The target is a DUF4878 domain-containing protein from a Gemmatimonadaceae bacterium.

Target sequence: MRKSVLMTALVLVTTACATTPSPGVRASPGDGMGSAAPRLAVDAFLDAVRTEDLQAMGATWGTERGPARESIERTELEKRVIILQCYLQHDSYRVLSEVPGEGGRRVVRVELSRGTQKRQPALHAIQGPGGRWFVENVELAAVRDFCGLPATPQTP

Starting minibinder sequence: MSEEERREALERAIERVYELERRGASASEIVEVFEEFIDELLENNDFGEISRAILERLKRYLRRLVGRGATPPDISQFIWVLLAVVDFLAQ

This is the structural model for those sequences.
């Protein structure tokens, strides 16, 4: 009798060791998903925004059930993050405050700087499985006009 | 460009992407189809600043994926993302 599926899976598991856990292929389930604290989740999310790392944006976005990419279809997720990246693109940011929100959420207000323009959106962080934090939502009213005018690189 | 013309151009782009993938074309060649279609949209429509910025970012992102070694299937799957973005912007 053949164990073709098992052998193929085993070869791909060792070859998945050969496909072999390319660094960051995906945040491993249960490992590296989410952040230890609300501010760390916001930091990871905004760093992904700043570096235009849409895969990292999708990994740091989530709900109380875990990262969004485990519950949202990939095409929809990628559409959402490319659009969101446009609204949130910045050169630098700083955290202004972190306060309690509804349902155990934390509301982290930041100042995004892009050239001379500054905006102060609030990001909502939520705790998912294993006590890991994700960015759940961003209040986009404060950045409604940020996407329309791509920052001119101002390398004075 | 009318909505029907945009949809027709998108369908042609989709067909070309799949044809290129079937023929074993490079990821860069497939990205060129996306770039040409997005440029056609931008040239033939009076998009607002937000829509223009989103489409330009999608172009840049796809080209960065190629530079990072994305495979042809990795790129071709973005046809669905492009469709979803265009549908979003048409609202």
């Amino acid at each position: 009798m053949r164990k073709s599926v098992l052998m193929t899976a085993l070869v791909l598991v060792t070859t998945a060791c050969a496909t072999t856990p390319s660094p960051g292929v995906r945040a491993s389930p249960g490992d590296g998903m989410g952040s230890a604290a609300p501010r760390l989740a916001v930091d990871a999310f905004l760093d992904a925004v700043r570096t235009e790392d849409l895969q990292a944006m999708g990994a740091t976005w989530g709900t109380e059930r875990g990262p969004a990419r485990e519950s949202i279809e990939r095409t929809e997720l990628e559409k959402r993050v490319i659009i969101l990246q446009c609204y949130l693109q910045h050169d630098s940011y700083r955290v202004l405050s972190e306060v309690p929100g509804e349902g155990g959420r934390r509301v982290v207000r930041v100042e995004l700087s892009r050239g001379t323009q500054k905006r102060q959106p609030a990001l909502h962080a939520i705790q998912g499985p294993g006590g890991r934090w994700f960015v759940e939502n961003v209040e986009l009213a404060a950045v409604r006009d940020f996407c329309g005018l791509p920052a001119t690189p101002q390398t004075p | 460009m009318s909505e029907e013309e945009r949809r027709e151009a998108l369908e042609r782009a989709i067909e070309r992407v799949y044809e290129l993938e079937r023929r074993g074309a490079s990821a860069s060649e497939i990205v060129e189809v996306f770039e040409e279609f997005i440029d056609e949209l931008l040239e033939n429509n009076d998009f607002g600043e937000i829509s223009r910025a989103i489409l330009e970012r999608l172009k840049r992102y796809l080209r960065r994926l190629v530079g990072r070694g994305a495979t042809p299937p990795d790129i071709s799957q973005f046809i669905w993302v492009l469709l979803a973005v265009v549908d979003f912007l048409a609202q």

Every structure and every verdict on binding here is computed, not measured.

How does Glu49→Val + Ala53→Gly change affinity for the target? It probably lowers it sharply. In the starting binder, Glu49 and Ala53 sit on helix 3, resting against the target's Gly148 and Cys147 respectively. The variant cannot be placed reliably, so its contacts are unknown. Glycine removes a packing methyl group and tends to loosen helices, which may contribute. The starting design remains the best design so far.

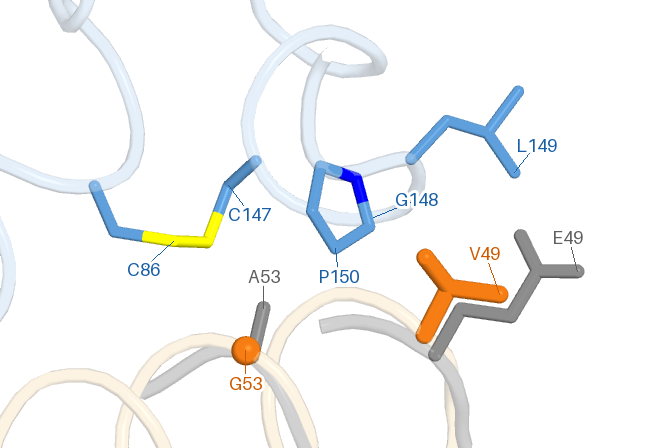
Glu49→Val + Ala53→Gly overlaid on the earlier pose near target Cys147 and Gly148, with old side chains gray, new ones orange and target residues blue. These views use one predicted model apiece and draw its polar contacts as dashes; the text follows the consensus of the predictions, so the two can differ.

If the binder carried Arg60→Asn + Tyr61→Lys, would it hold the target more firmly? No, much less firmly, by prediction. Further along helix 3, Arg60 forms a salt bridge with the target's Glu52, and Tyr61 lies against the target's Leu54. No dependable pose emerges for the variant. Asparagine cannot supply the charge and lysine is a poor partner for leucine, so either could be responsible. Both are dropped.

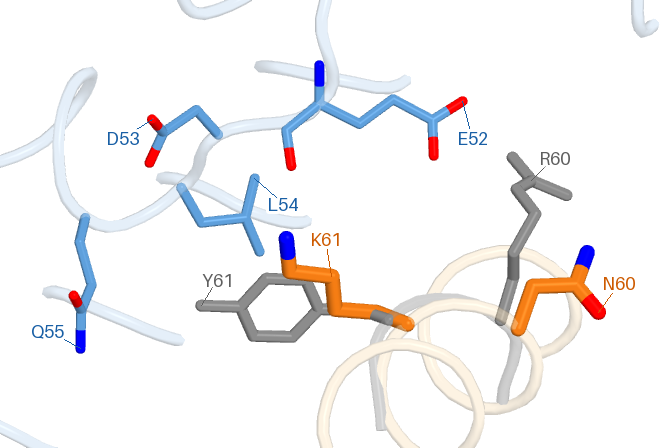
Arg60→Asn + Tyr61→Lys overlaid on the earlier pose near target Glu52 and Leu54.

Suppose someone swaps in Glu49→Asn + Val81→Lys. Is that an upgrade for binding? No, it is a predicted downgrade. Binder Glu49 normally touches the target's Gly148, while Val81, on helix 4, nestles against the target's Thr75 and Glu78. The new pose is uncertain, but a long, charged lysine may fit badly where a compact valine sat, even with a glutamate nearby. Neither substitution is kept.

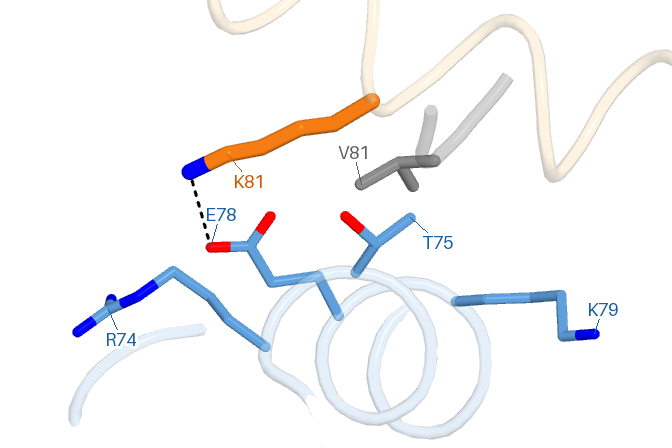
Val81→Lys near target Thr75, Glu78 and Lys79.

Does Ala53→Asn + Val85→Leu bring stronger binding than the best design so far? Yes, the modelled binding is much stronger. Where binder Ala53 simply touched the target's Cys147, asparagine hydrogen-bonds to that residue's backbone. On helix 4, Val85 reached only the target's Lys79, whereas the longer leucine also meets Ile82 and Ile83, a natural hydrophobic match. These gains apparently outweigh losing binder Gln77's hydrogen bond to target Arg74 and binder Trp80's contact with target Thr75. Their shares cannot be separated, and both substitutions are carried forward.

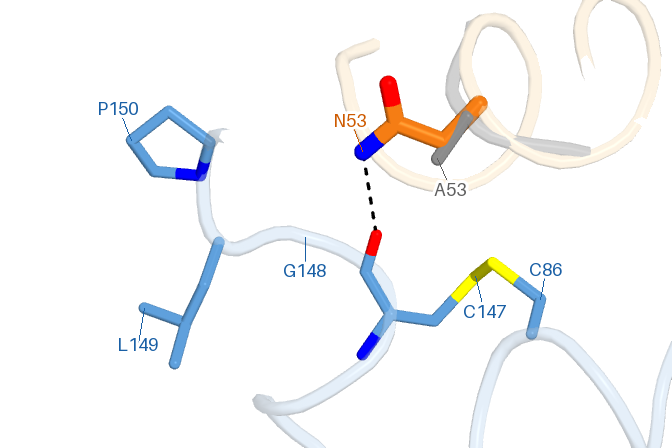
Ala53→Asn near target Cys147, Gly148 and Leu149.

What does Gln77→Glu + Phe78→Lys do to affinity? It probably lowers it greatly. On binder helix 4, Gln77 only grazes the target's Arg74, and Phe78 leans on the target's Glu78. The new charges look complementary to those partners, yet the variant finds no convincing pose. Exposed charge pairs may be too weak to replace an aromatic ring's packing. The pair is discarded.

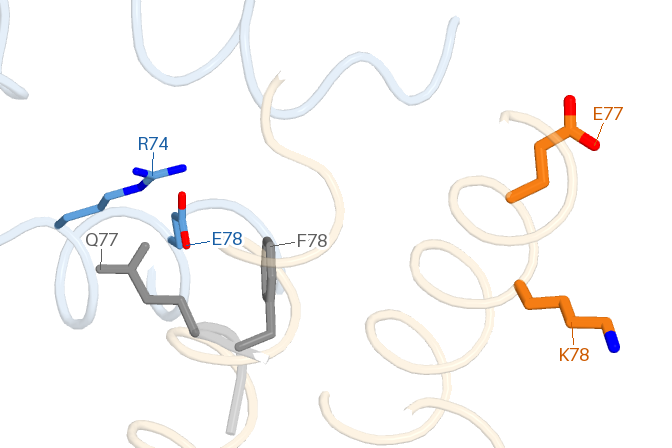
Gln77→Glu + Phe78→Lys overlaid on the earlier pose near target Arg74 and Glu78.

With Glu49→Asp + Val81→Ile, would the binder grip more firmly? No, its predicted grip is far weaker. Binder Asp49 sits against the target's Gly148, which Glu49 now only brushes. Binder Val81 contacts the target's Thr75, Glu78 and Lys79, but isoleucine keeps only Glu78, and binder Phe78 loses its hold on that glutamate. The extra bulk may unseat helix 4. Binder Ile50 gains target Tyr87 and Gln77 regains its hydrogen bond to target Arg74, seemingly without compensating. Neither substitution stays.

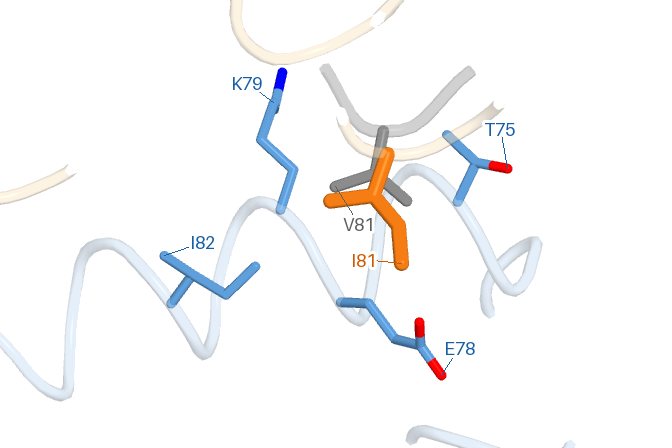
Val81→Ile near target Thr75, Glu78 and Lys79.

Suppose Glu49→Met + Leu85→Lys goes in. Would binding improve? No, a large downgrade is expected. Binder Glu49 has little contact to lose, but Leu85 lies against the target's Lys79, Ile82 and Ile83. A lysine there would bring positive charge to hydrophobic side chains and another lysine. That is a plausible cause, though the variant has no trustworthy pose to confirm it. The best design so far is unchanged.

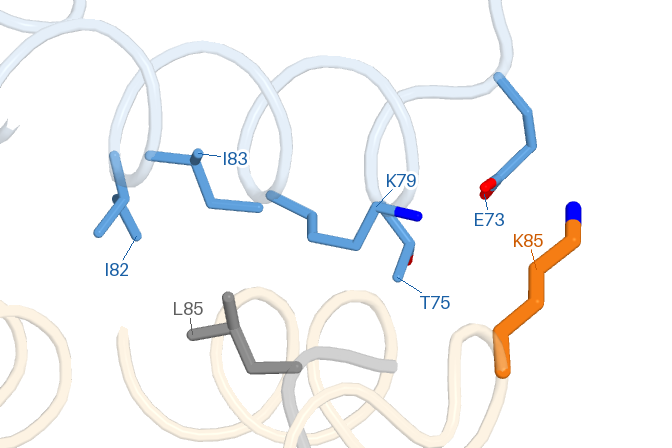
Leu85→Lys overlaid on the earlier pose near target Lys79, Ile82 and Ile83.

Does Val81→Ala + Phe88→Tyr strengthen binding? No, computed binding weakens greatly. Alanine at binder position 81 scarcely reaches the target's Thr75, Glu78 and Lys79, all of which valine contacts. Further along helix 4, Tyr88 meets the target's Ile83 as phenylalanine did. The lost packing may matter, although the added hydroxyl could also cost something. The substitutions are dropped, despite contacts gained by binder Ile50, Gln77 and Trp80.

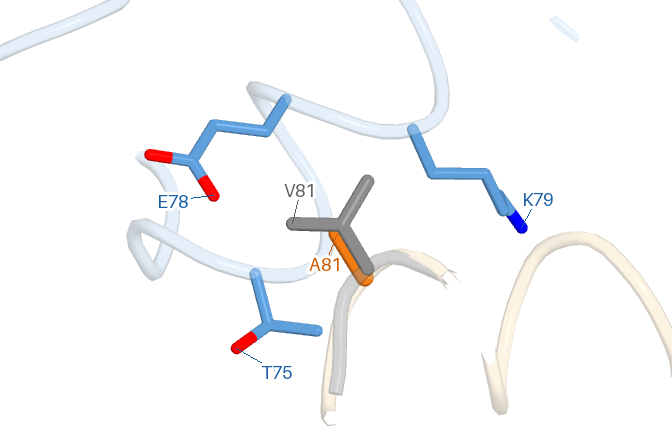
Val81→Ala near target Thr75, Glu78 and Lys79, with the old binder overlaid on the new pose.

How does Arg16→Tyr + Ile50→Ser affect affinity? It probably raises it substantially. Binder position 16, on helix 1, makes no lasting target contact with either side chain. On helix 3, Ser50 keeps isoleucine's contact with the target's Cys147 and adds a hydrogen bond to the backbone of Gly148. A small hydroxyl suits this accessible backbone and is the likelier explanation, though an indirect effect of Tyr16 cannot be excluded. Both join the best design so far.

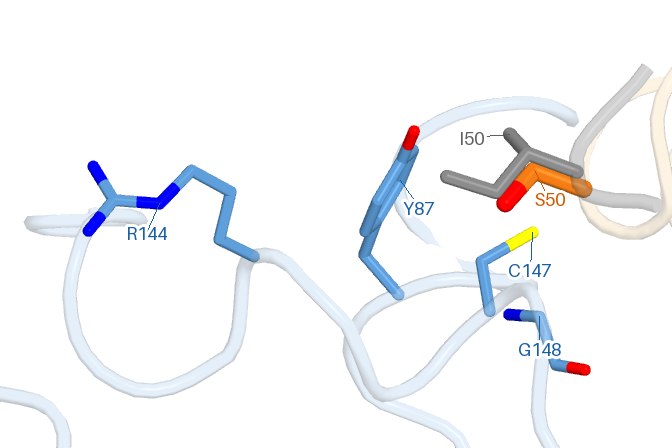
Ile50→Ser near target Cys147 and Gly148.

Given Tyr61→Phe + Phe88→Tyr, would the binder hold on more firmly? No, less firmly, according to the prediction. Binder position 61 loses a hydroxyl and still touches the target's Leu54, while position 88 gains one and still touches the target's Ile83. The contacts do not explain the decline. Tyr88 has appeared before in a weaker variant, but is never tested alone. Both original rings stay.

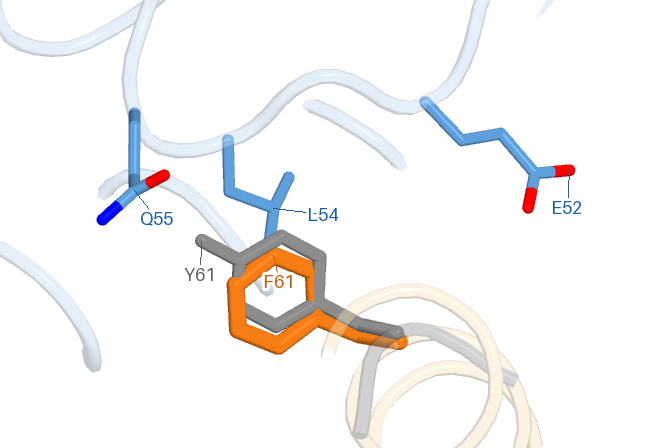
Tyr61→Phe near target Glu52, Leu54 and Gln55.

Suppose the binder takes Ser50→Asn + Leu58→Pro. Is that an upgrade? No, it is predicted to be a steep downgrade. Binder Ser50 hydrogen-bonds to the target's Gly148 backbone, while Leu58 only skims the target's Ile82. The variant's placement is unresolved. Proline lacks the backbone hydrogen that a helix needs and may distort helix 3, so this says little about asparagine at 50. Neither is retained.

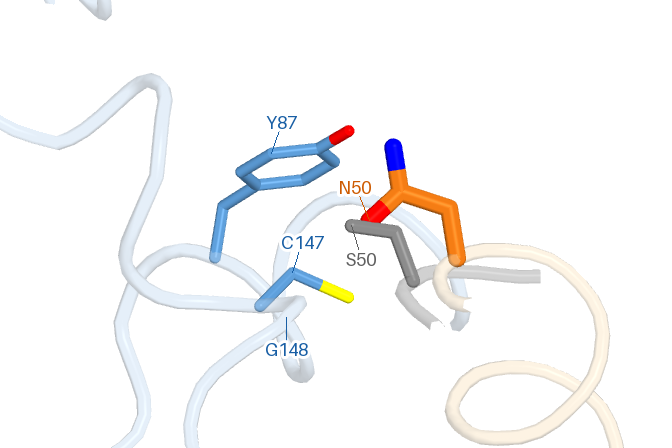
Ser50→Asn overlaid on the earlier pose near target Tyr87, Cys147 and Gly148.

Does Ile54→Leu + Arg57→His produce stronger binding? No, modelled binding falls a long way. On binder helix 3, Leu54 keeps isoleucine's target partners, Ile83, Cys86 and Cys147. Binder Arg57, though close to the target's like-charged Arg114, forms a salt bridge with Glu52, hydrogen-bonds to Gln85 and Gln89, and lies along Ile82 and Cys86. The shorter histidine keeps only Gln85 and Cys86. Binder Ser50's contacts and Arg60's salt bridge also vanish, while Asn53 and Val81 gain some packing. The thinner polar network probably explains the decline, and the pair is dropped.

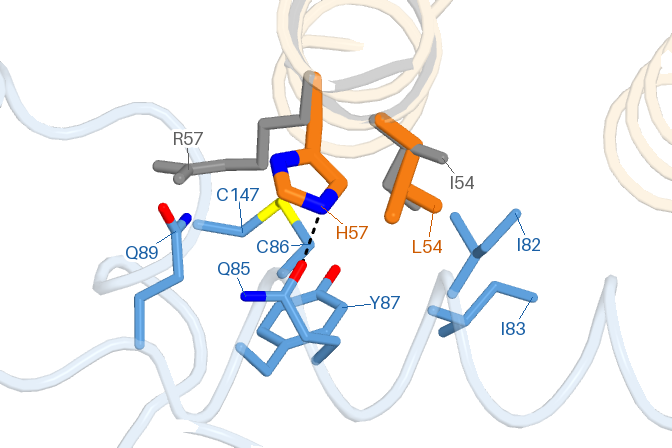
Ile54→Leu + Arg57→His near target Ile83, Gln85, Cys86 and Gln89, with the old binder overlaid on the new pose.

How does Ile54→Val + Leu85→Ile alter affinity? It probably lowers it a great deal. The smaller valine at binder position 54 keeps the target's Ile83 and Cys86 but loses Cys147. Isoleucine at binder position 85 keeps the target's Lys79 and Ile82 but misses Ile83. Binder Ala84 picks up target Lys79, apparently to little benefit. Reach and branching seem to matter on this hydrophobic surface, so even conservative changes can be costly. Ile54 and Leu85 remain.

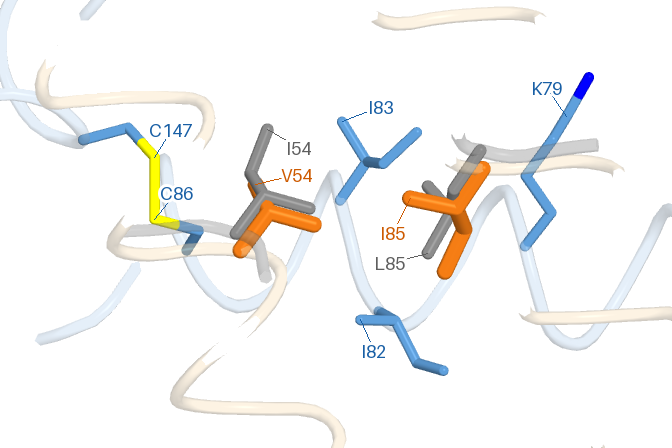
Ile54→Val + Leu85→Ile near target Ile82, Ile83, Cys86 and Cys147.

Would Ser50→Val + Arg57→Met give the binder a firmer hold? No, the expected hold is weaker. Binder Val50 still touches the target's Cys147 but cannot hydrogen-bond to Gly148. Binder Met57 lies against the target's Leu54, Ile82 and Gln85, giving up arginine's salt bridge and hydrogen bonds. Binder Ile54 also slips off target Ile83. Nonpolar contact seems an incomplete replacement for these polar links, and neither substitution is adopted.

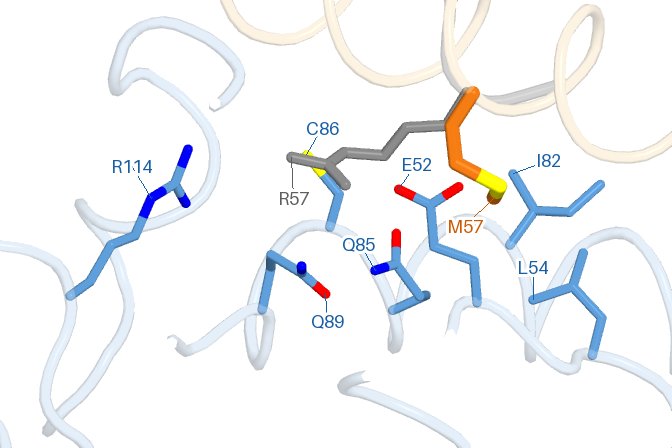
Arg57→Met near target Glu52, Leu54, Ile82 and Gln85.

Suppose Val81→Glu + Phe88→Gln is introduced. Does binding benefit? No, the prediction is a large downgrade. Binder Glu81 keeps the target's Thr75 but loses Glu78, perhaps through charge repulsion. Binder Gln88 makes no lasting contact where phenylalanine covered the target's Ile83. The binder shifts, and its Leu85 leaves target Ile82. Helix 4 appears to need nonpolar side chains here, and the pair is discarded.

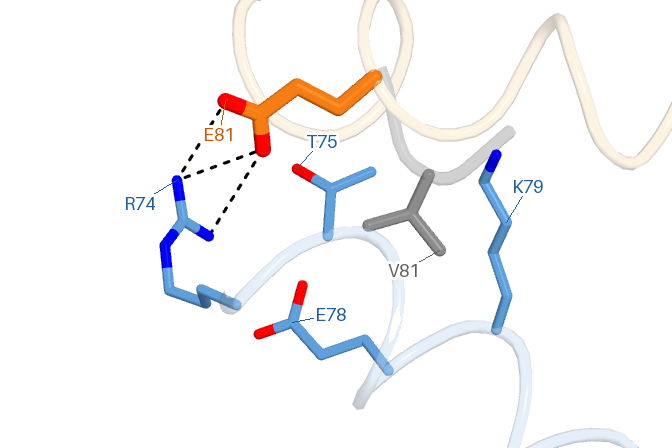
Val81→Glu near target Thr75, Glu78 and Lys79.

The best design overall carries Arg16→Tyr + Ile50→Ser + Ala53→Asn + Val85→Leu. It has a confidently modelled interface and is predicted to bind far better than the starting design.

Final sequence: MSEEERREALERAIEYVYELERRGASASEIVEVFEEFIDELLENNDFGESSRNILERLKRYLRRLVGRGATPPDISQFIWVLLALVDFLAQ

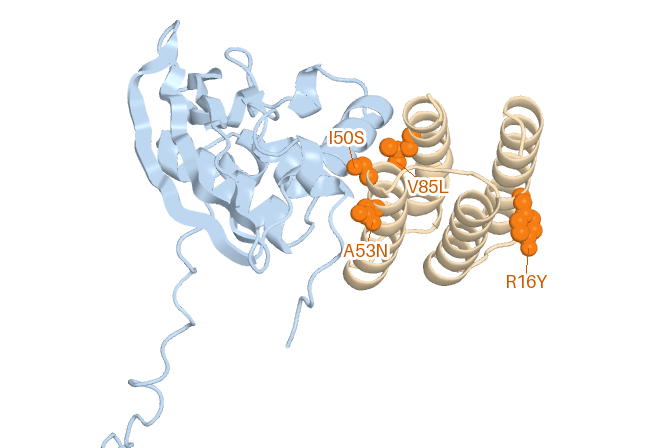
The whole final complex, with the target pale blue, the binder pale orange and side chains that differ from the start as orange spheres.

For this target, the predictions favor a closely fitted hydrophobic center flanked by polar links, all carried by binder helices 3 and 4. Binder Ile54, Leu85 and Phe88 converge on the target's Ile83, with Ile54 extending to Cys86 and Cys147 and Leu85 to Lys79 and Ile82. Position 81 seems to need valine's modest size against the target's Thr75 and Glu78, while binder Phe78 and Tyr61 lay aromatic rings on target Glu78 and Leu54.

On helix 3, the predictions favor small hydrogen-bonding side chains, Ser50 and Asn53, facing the target's backbone from Cys147 to Leu149. They also favor long, positive arginines at 57 and 60 to pair with target Glu52, with Arg57 reaching Gln85 and Gln89 as well. Since substitutions always come in pairs, each preference is an inference. On that basis, avoid charge at binder positions 81 and 85, shorter or reshaped side chains in the hydrophobic center, loss of either arginine, and glycine or proline within helix 3.